# Nanobody design against a polymerase beta nucleotidyltransferase domain

The target is a polymerase beta nucleotidyltransferase domain-containing protein from Candidatus Taylorbacteria.

Target sequence: MEIEEVKKEVVKILKDELPRGYAAFFFGSRVTGTASERADLDVGIEQDNGKVIPFEIMSKIKGGIESLPTLFTIDVVDFSTLSDDFKKVAKQTIETIICV

Starting nanobody: QVQLVESGGGLVQAGGSLRLSCAASGSLFSNNDLGWYRQAPGKQRELVAAISDGHITAYADSVKGRFTISRDNAKNTVYLQMNSLKPGDTAVYYCNLYQYINGKSYDYWGQGTQVTVSS

Predicted starting complex, target first:
């Protein structure tokens, strides 16, 4: 699968699995324009309440992503576990998937 | 419980390169993030780059494309490769370890290493 097709499948999984009150976005080198062809695809997820994402939701998302027929590494990050400074820097440039 | 020791700072001409290292002891093998902050005289400390235990990175806009953060979990060490240095990069650089455990966050800091970029 090409990266754009992978991104479309990731978006479908996120929209299928995430309840109301969640935001999701791509971030990292593939969004900021510093990515190599082999760079990871980084996905950020957070609840509007700031709480840790339930294990069941994350497990379903990661399971769906691991089933994709791709060699790209796709990292799924619960932003509630990152420092405020990390979040501010990572969010300077994002590609929004789901708005709160 | 966590100790951080920076090295690799110094004086370098504009356009040059430096590699900072930070050796950490303690709980680096759990869910933790490592980062480099910098503080120039009269300015607030700012995050320069961070890397998660899963190797997810974030960079301040001012250093994107010039700096690379990496970690070696076997050595409990985080690195900052700084290329194409500019006088505006002059600062004390601090290593940071961040842990999120049981709903609480913890920050640990090194003593800092001076980087001076001459024009």
């Amino acid at each position: 699968m090409e990266i754009e097709e992978v991104k479309k499948e990731v978006v479908k999984i996120l929209k299928d699995e995430l309840p109301r009150g969640y935001a999701a976005f791509f971030f990292g080198s593939r969004v900021t324009g510093t990515a190599s062809e082999r760079a990871d695809l980084d996905v950020g997820i957070e609840q509007d309440n700031g709480k840790v994402i339930p294990f069941e939701i994350m497990s379903k998302i990661k399971g769906g992503i691991e089933s994709l027929p791709t060699l790209f590494t796709i990292d799924v990050v619960d932003f509630s576990t990152l420092s405020d400074d990390f979040k501010k820097v990572a969010k300077q440039t994002i590609e929004t998937i789901i708005c709160v | 419980q966590v100790q951080l020791v920076e090295s690799g700072g110094g004086l370098v001409q504009a356009g040059g390169s430096l590699r900072l290292s930070c050796a950490a002891s303690g709980s680096l093998f759990s869910n933790n993030d490592l980062g480099w902050y910098r503080q120039a005289p009269g300015k607030q400390r700012e995050l320069v780059a961070a890397i998660s235990d899963g190797h997810i990175t974030a960079y301040a806009d001012s250093v994107k494309g010039r700096f690379t953060i990496s970690r070696d979990n076997a050595k409990n060490t985080v690195y900052l490769q700084m290329n194409s240095l500019k006088p505006g990069d002059t600062a004390v650089y601090y290593c940071n370890l961040y842990q999120y455990i049981n709903g609480k966050s913890y920050d640990y800091w090194g003593q800092g290493t001076q980087v001076t970029v001459s024009s």

Numbering runs sequentially along each chain, without an antibody scheme. All structures and binding outcomes here are predictions, with no affinity measurements behind them.

The site centers on a target helix bearing D85, F86, V89 and A90. Binder framework residues Y37 and L47 lie against it, as do CDR2 residues A50 and A58. CDR2 also reaches target F27, D75 and V77, while CDR3 covers target V52 and T81 to S83.

Each trial makes replacements in the incumbent, the best design so far, and is compared with it.

## 1. T57S+Y59F+Y98F

In CDR2, T57 grazes target F86, and Y59 grazes V89 and Q92. CDR3 residue Y98 rests on target L82 and S83. The result is a large predicted loss, with no reliable pose. Both tyrosines lose their hydroxyls and the threonine loses a methyl, so the cause cannot be singled out.

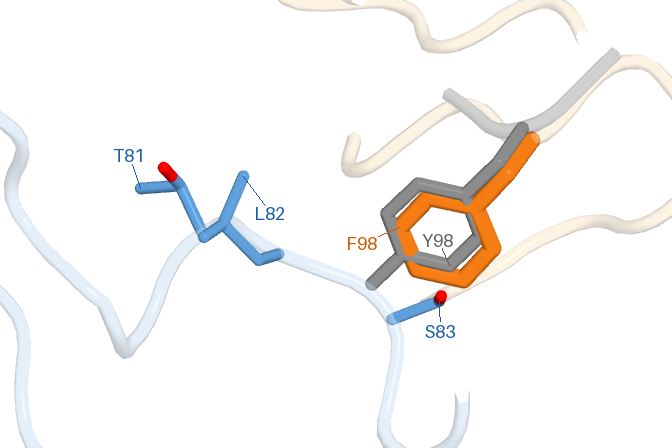
Y98F beside target T81, L82 and S83, with the old side chain gray, the new one orange and target residues blue. Only one of the repeated predictions is pictured each time, with dashes for its possible hydrogen bonds; only those that persist from model to model count as bonds in the text.

## 2. I51F

CDR2 residue I51 has only marginal contact with target F86. Phenylalanine is predicted to weaken binding greatly, and the complex becomes uncertain. This position usually faces into the nanobody fold, so a bulky ring may displace the neighbors that meet F86.

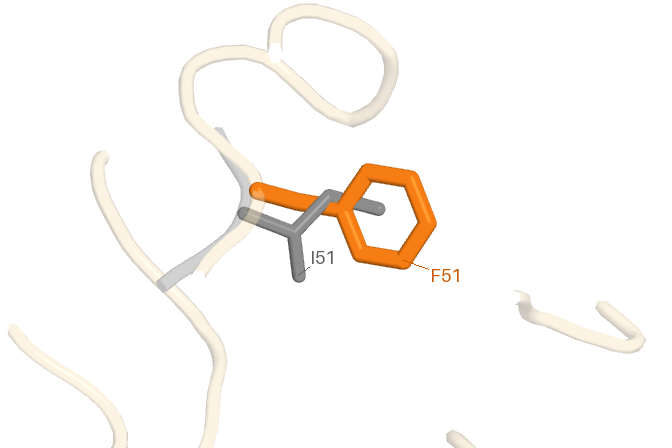
I51F, with no target residue near enough to draw.

## 3. D33F+I56K+Y100L

D33 in CDR1 brushes target T81, L82 and F86. I56 in CDR2 lies against F27, D75 and V77, and Y100 in CDR3 against V52 and T81. A large predicted loss follows, without a dependable pose. Lysine brings charge to a partly hydrophobic patch, although added bulk at 33 or the missing ring at 100 could also matter.

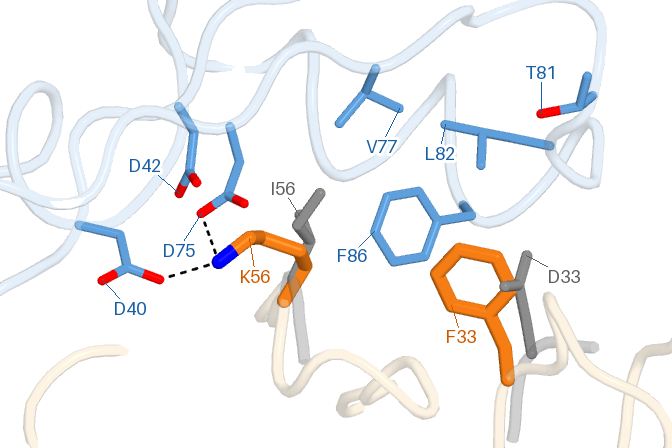
I56K and D33F near target D42, D75, V77, T81, L82 and F86.

## 4. I56V+T57E

Binder I56 contacts target F27, D75 and V77, while T57 just reaches F86. The pair is predicted to weaken binding sharply, leaving no trustworthy pose. Valine only trims a carbon, so glutamate, which adds negative charge near an acidic target surface, is the likelier cause.

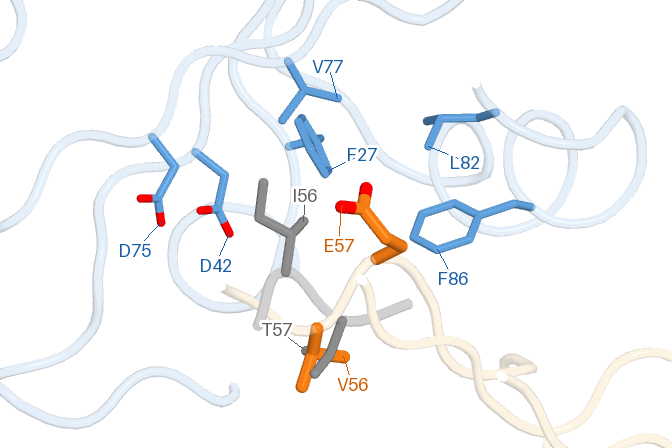
I56V and T57E overlaid on the incumbent's pose, near target F27, D42, D75, V77 and F86.

## 5. I56R

This trial changes only the isoleucine against target F27, D75 and V77. The predicted loss is large, and the binder finds no convincing placement. Arginine could in principle pair with D75, but a long, charged side chain probably fits poorly against F27 and V77.

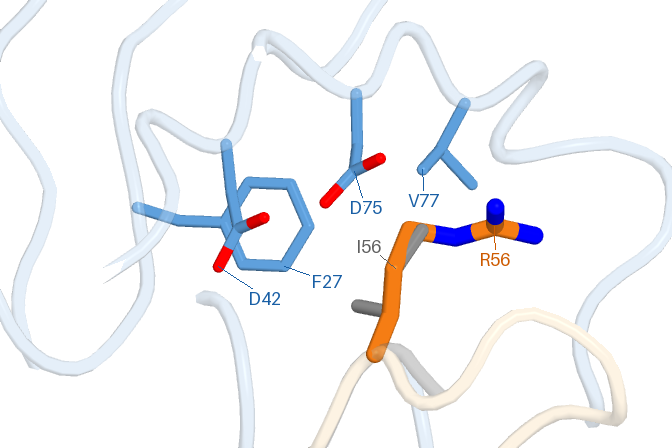
I56R overlaid on the incumbent's pose, beside target F27, D42, D75 and V77.

## 6. N31L+I56V+Y100F

N31 in CDR1 has no lasting target contact. I56 meets target F27, D75 and V77, and Y100 meets V52 and T81. The combination brings a predicted gain and becomes the incumbent.

V56 and F100 keep the same partners, and L31 stays out of contact, so the contacts do not explain the gain. Valine is evidently tolerated here, which adds to the suspicion on T57E in trial 4.

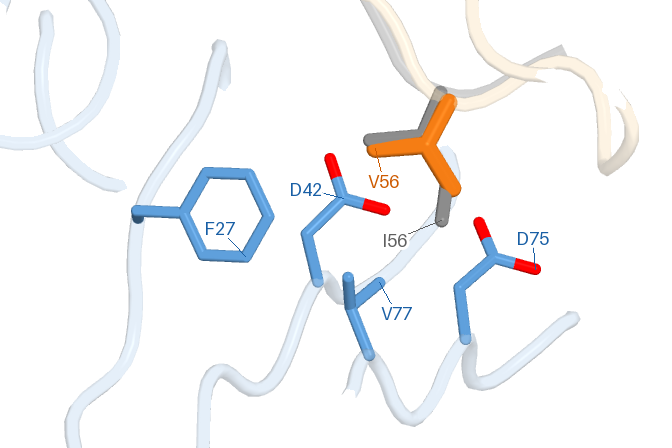
I56V beside target F27, D42, D75 and V77.

## 7. S52T

Binder S52 in CDR2 sits against target F86. Threonine is predicted to strengthen binding and is carried forward. It still contacts F86, and its extra methyl may fit the ring more closely or steady the loop while preserving the hydroxyl.

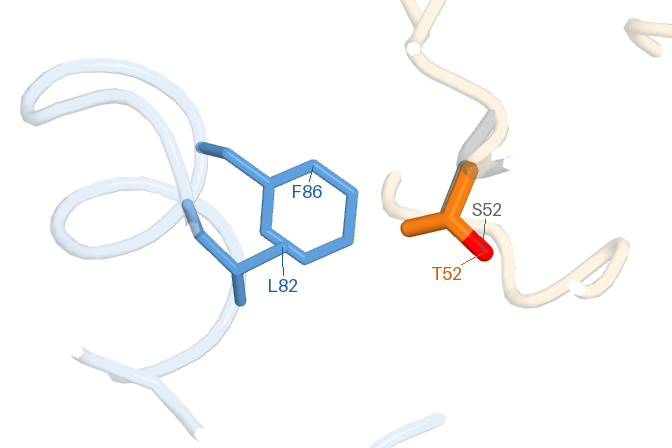
S52T beside target L82 and F86.

## 8. D33I+Y98I+F100R

Binder D33 skims target T81 and L82. Y98 covers L82 and S83, and F100 covers V52 and T81. These replacements produce a large predicted loss and an unresolved pose. Removing both CDR3 rings plausibly strips away broad packing surfaces, though D33I may contribute.

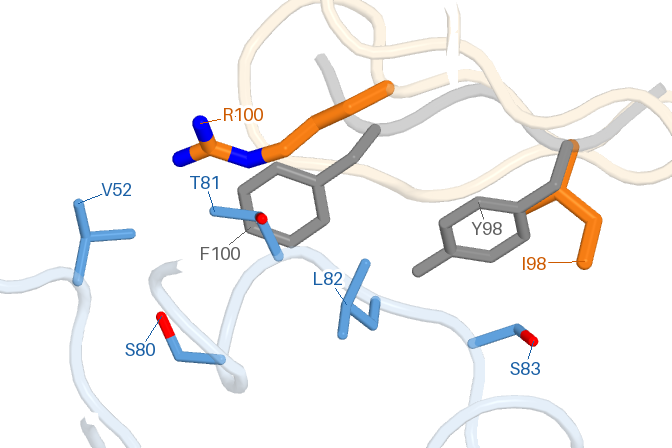
F100R and Y98I overlaid on the incumbent's pose, near target V52 and S80 to S83.

## 9. A58S+Y98T+F100Q

Binder A58 touches target F86, while Y98 lies on L82 and S83, and F100 on V52 and T81. Binding is predicted to weaken greatly, with no reliable pose. All three replacements put polar groups against largely nonpolar partners, a likely mismatch whose parts cannot be separated.

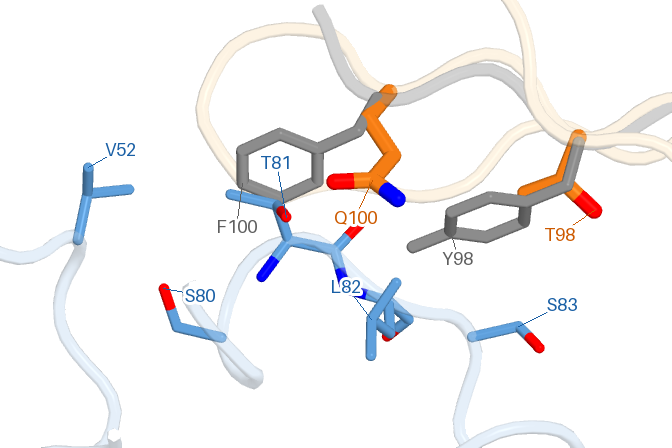
F100Q and Y98T overlaid on the incumbent's pose, near target V52 and S80 to S83.

## 10. H55R+V56T+F100Y

H55 in CDR2 makes no consistent target contact. V56 meets target F27, D75 and V77, and F100 meets V52 and T81. The trial gives a predicted loss.

T56 keeps F27 and V77 but drops D75, Y100 retains both partners, and R55 remains out of contact. The hydroxyls added at 56 and 100 may be costly to bury, but neither is tested alone.

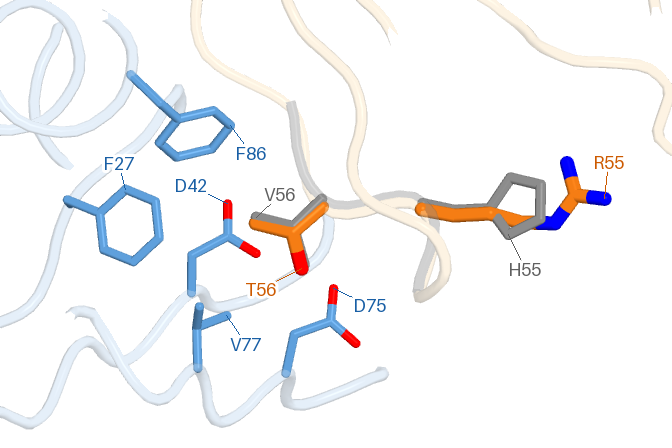
V56T and H55R near target F27, D42, D75, V77 and F86.

## 11. D33T+A58S+Y59F

Binder A58 rests on target F86. D33 lightly touches T81 and L82, and Y59 lightly touches V89. The outcome is a large predicted loss, with the pose uncertain. Serine may suit F86 poorly, but each of these positions also changes in an earlier losing combination, so the blame remains open.

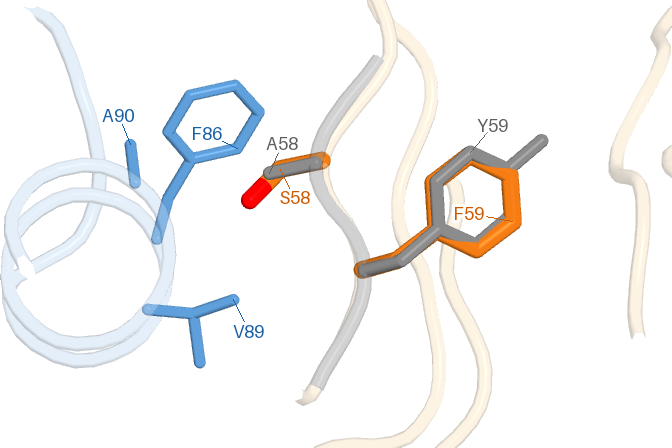
A58S and Y59F overlaid on the incumbent's pose, beside target F86, V89 and A90.

## 12. A50G+A58R+F100M

Binder A50 and A58 both contact target F86, and F100 contacts V52 and T81. This set is predicted to weaken binding severely, and no credible pose emerges. Glycine removes a methyl beside F86, arginine may crowd it, and methionine gives up a flat ring. Any of these could contribute.

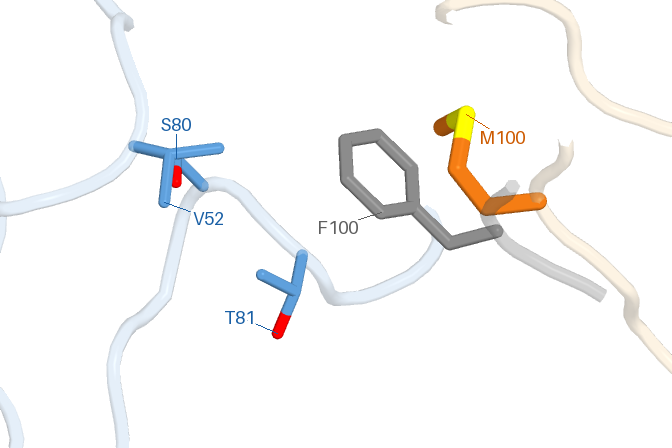
F100M overlaid on the incumbent's pose, beside target V52, S80 and T81.

## 13. D53S+A58V

In CDR2, D53 has no stable target contact, and A58 touches only F86. The pair yields a predicted gain and becomes the incumbent.

V58 reaches target F27, F86, V89 and A90, and binder Y98 gains a hydrogen bond to the T81 backbone. Valine probably fills a hydrophobic hollow that alanine leaves partly empty. S53 makes no steady contact, but removing a negative charge may also help.

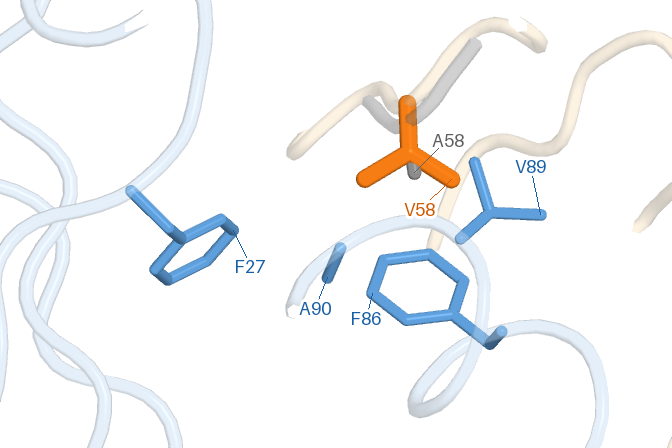
A58V among target F27, F86, V89 and A90.

## 14. Y98W

Binder Y98 lies against target L82 and S83 and hydrogen-bonds to the backbone of T81 and L82. Tryptophan is predicted to weaken binding. It contacts all three residues but forms neither hydrogen bond, suggesting that extra ring surface cannot make up for tyrosine's hydroxyl.

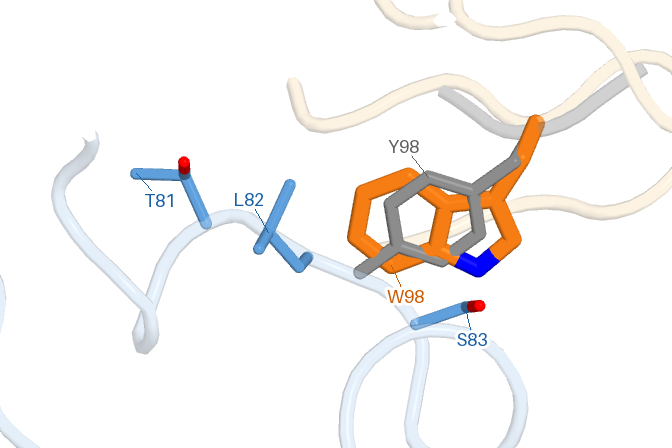
Y98W beside target T81, L82 and S83.

## 15. V58P+Y59F

Binder V58 nestles among target F27, F86, V89 and A90, while Y59 grazes V89. A large predicted loss results.

P58 retains only F86 and A90. Binder V56 loses target V77, and Y98 loses both hydrogen bonds. A new backbone hydrogen bond from F59 to target Q92, and D61 packing on Q92, do not compensate. Proline may distort the strand and shift the binder, although Y59F is present in two other large predicted losses.

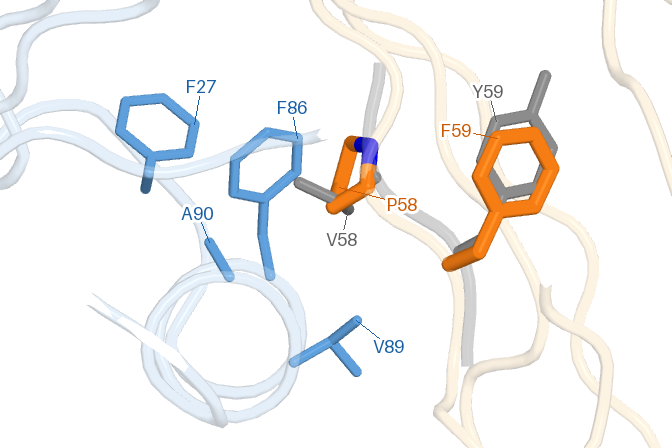
V58P and Y59F near target F27, F86, V89 and A90.

## 16. T52D+V58A

Binder T52 contacts target F86, and V58 contacts F27, F86, V89 and A90. The replacements are predicted to weaken binding substantially.

D52 still meets F86, A58 loses F27 and V89, and Y98 loses its hydrogen bond to T81. This agrees with valine filling the hollow, but a carboxylate against F86 is probably unfavorable too.

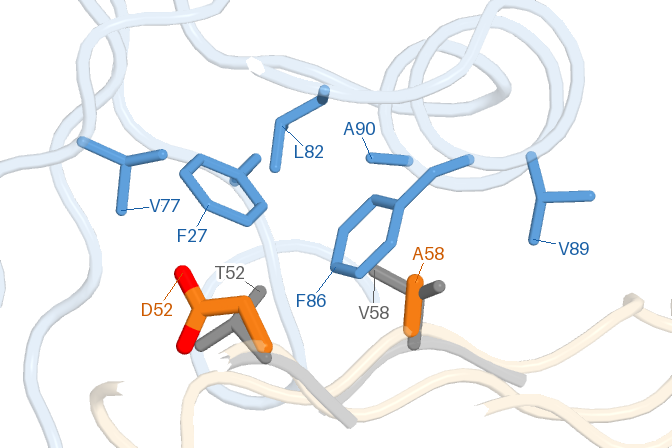
V58A and T52D near target F27, V77, L82, F86, V89 and A90.

## The overall best design

The best design comes from trial 13 and carries N31L+S52T+D53S+I56V+A58V+Y100F. It shows a large predicted gain over the start, with a confidently modelled interface.

Final sequence: QVQLVESGGGLVQAGGSLRLSCAASGSLFSLNDLGWYRQAPGKQRELVAAITSGHVTVYADSVKGRFTISRDNAKNTVYLQMNSLKPGDTAVYYCNLYQFINGKSYDYWGQGTQVTVSS

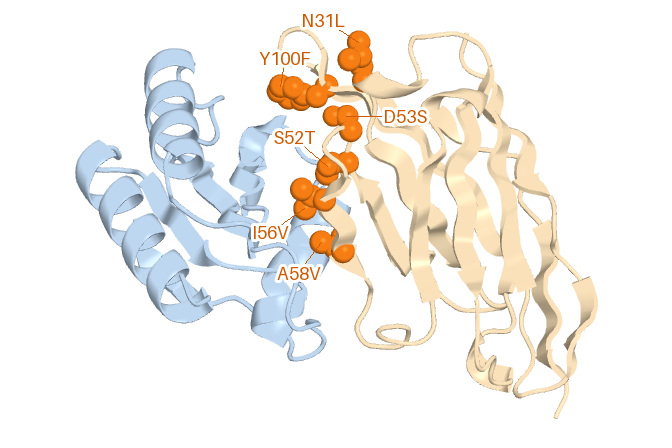
The final complex, with the target pale blue, the binder pale orange and side chains that differ from the start as orange spheres.

## What this target wants from a binder

The predictions favor compact side chains around target F86: binder A50, T52 and V58, with V58 also reaching F27, V89 and A90. Binder V56 supplies a small hydrophobic group against target F27, D75 and V77. In CDR3, they favor tyrosine at 98, for packing and hydrogen bonds to the target's T81 and L82 backbone, and phenylalanine at 100, against V52 and T81.

The framework completes the modelled interface, although no trial tests it. Binder Y37 hydrogen-bonds to target D85, L47 lies on D85 and V89, and K64 touches T32.

Single replacements argue against phenylalanine at 51, arginine at 56 and tryptophan at 98. With less certainty, combined replacements argue against charge at 52, 57 or 58, proline or serine at 58, loss of the CDR3 rings, and changes to D33 or Y59.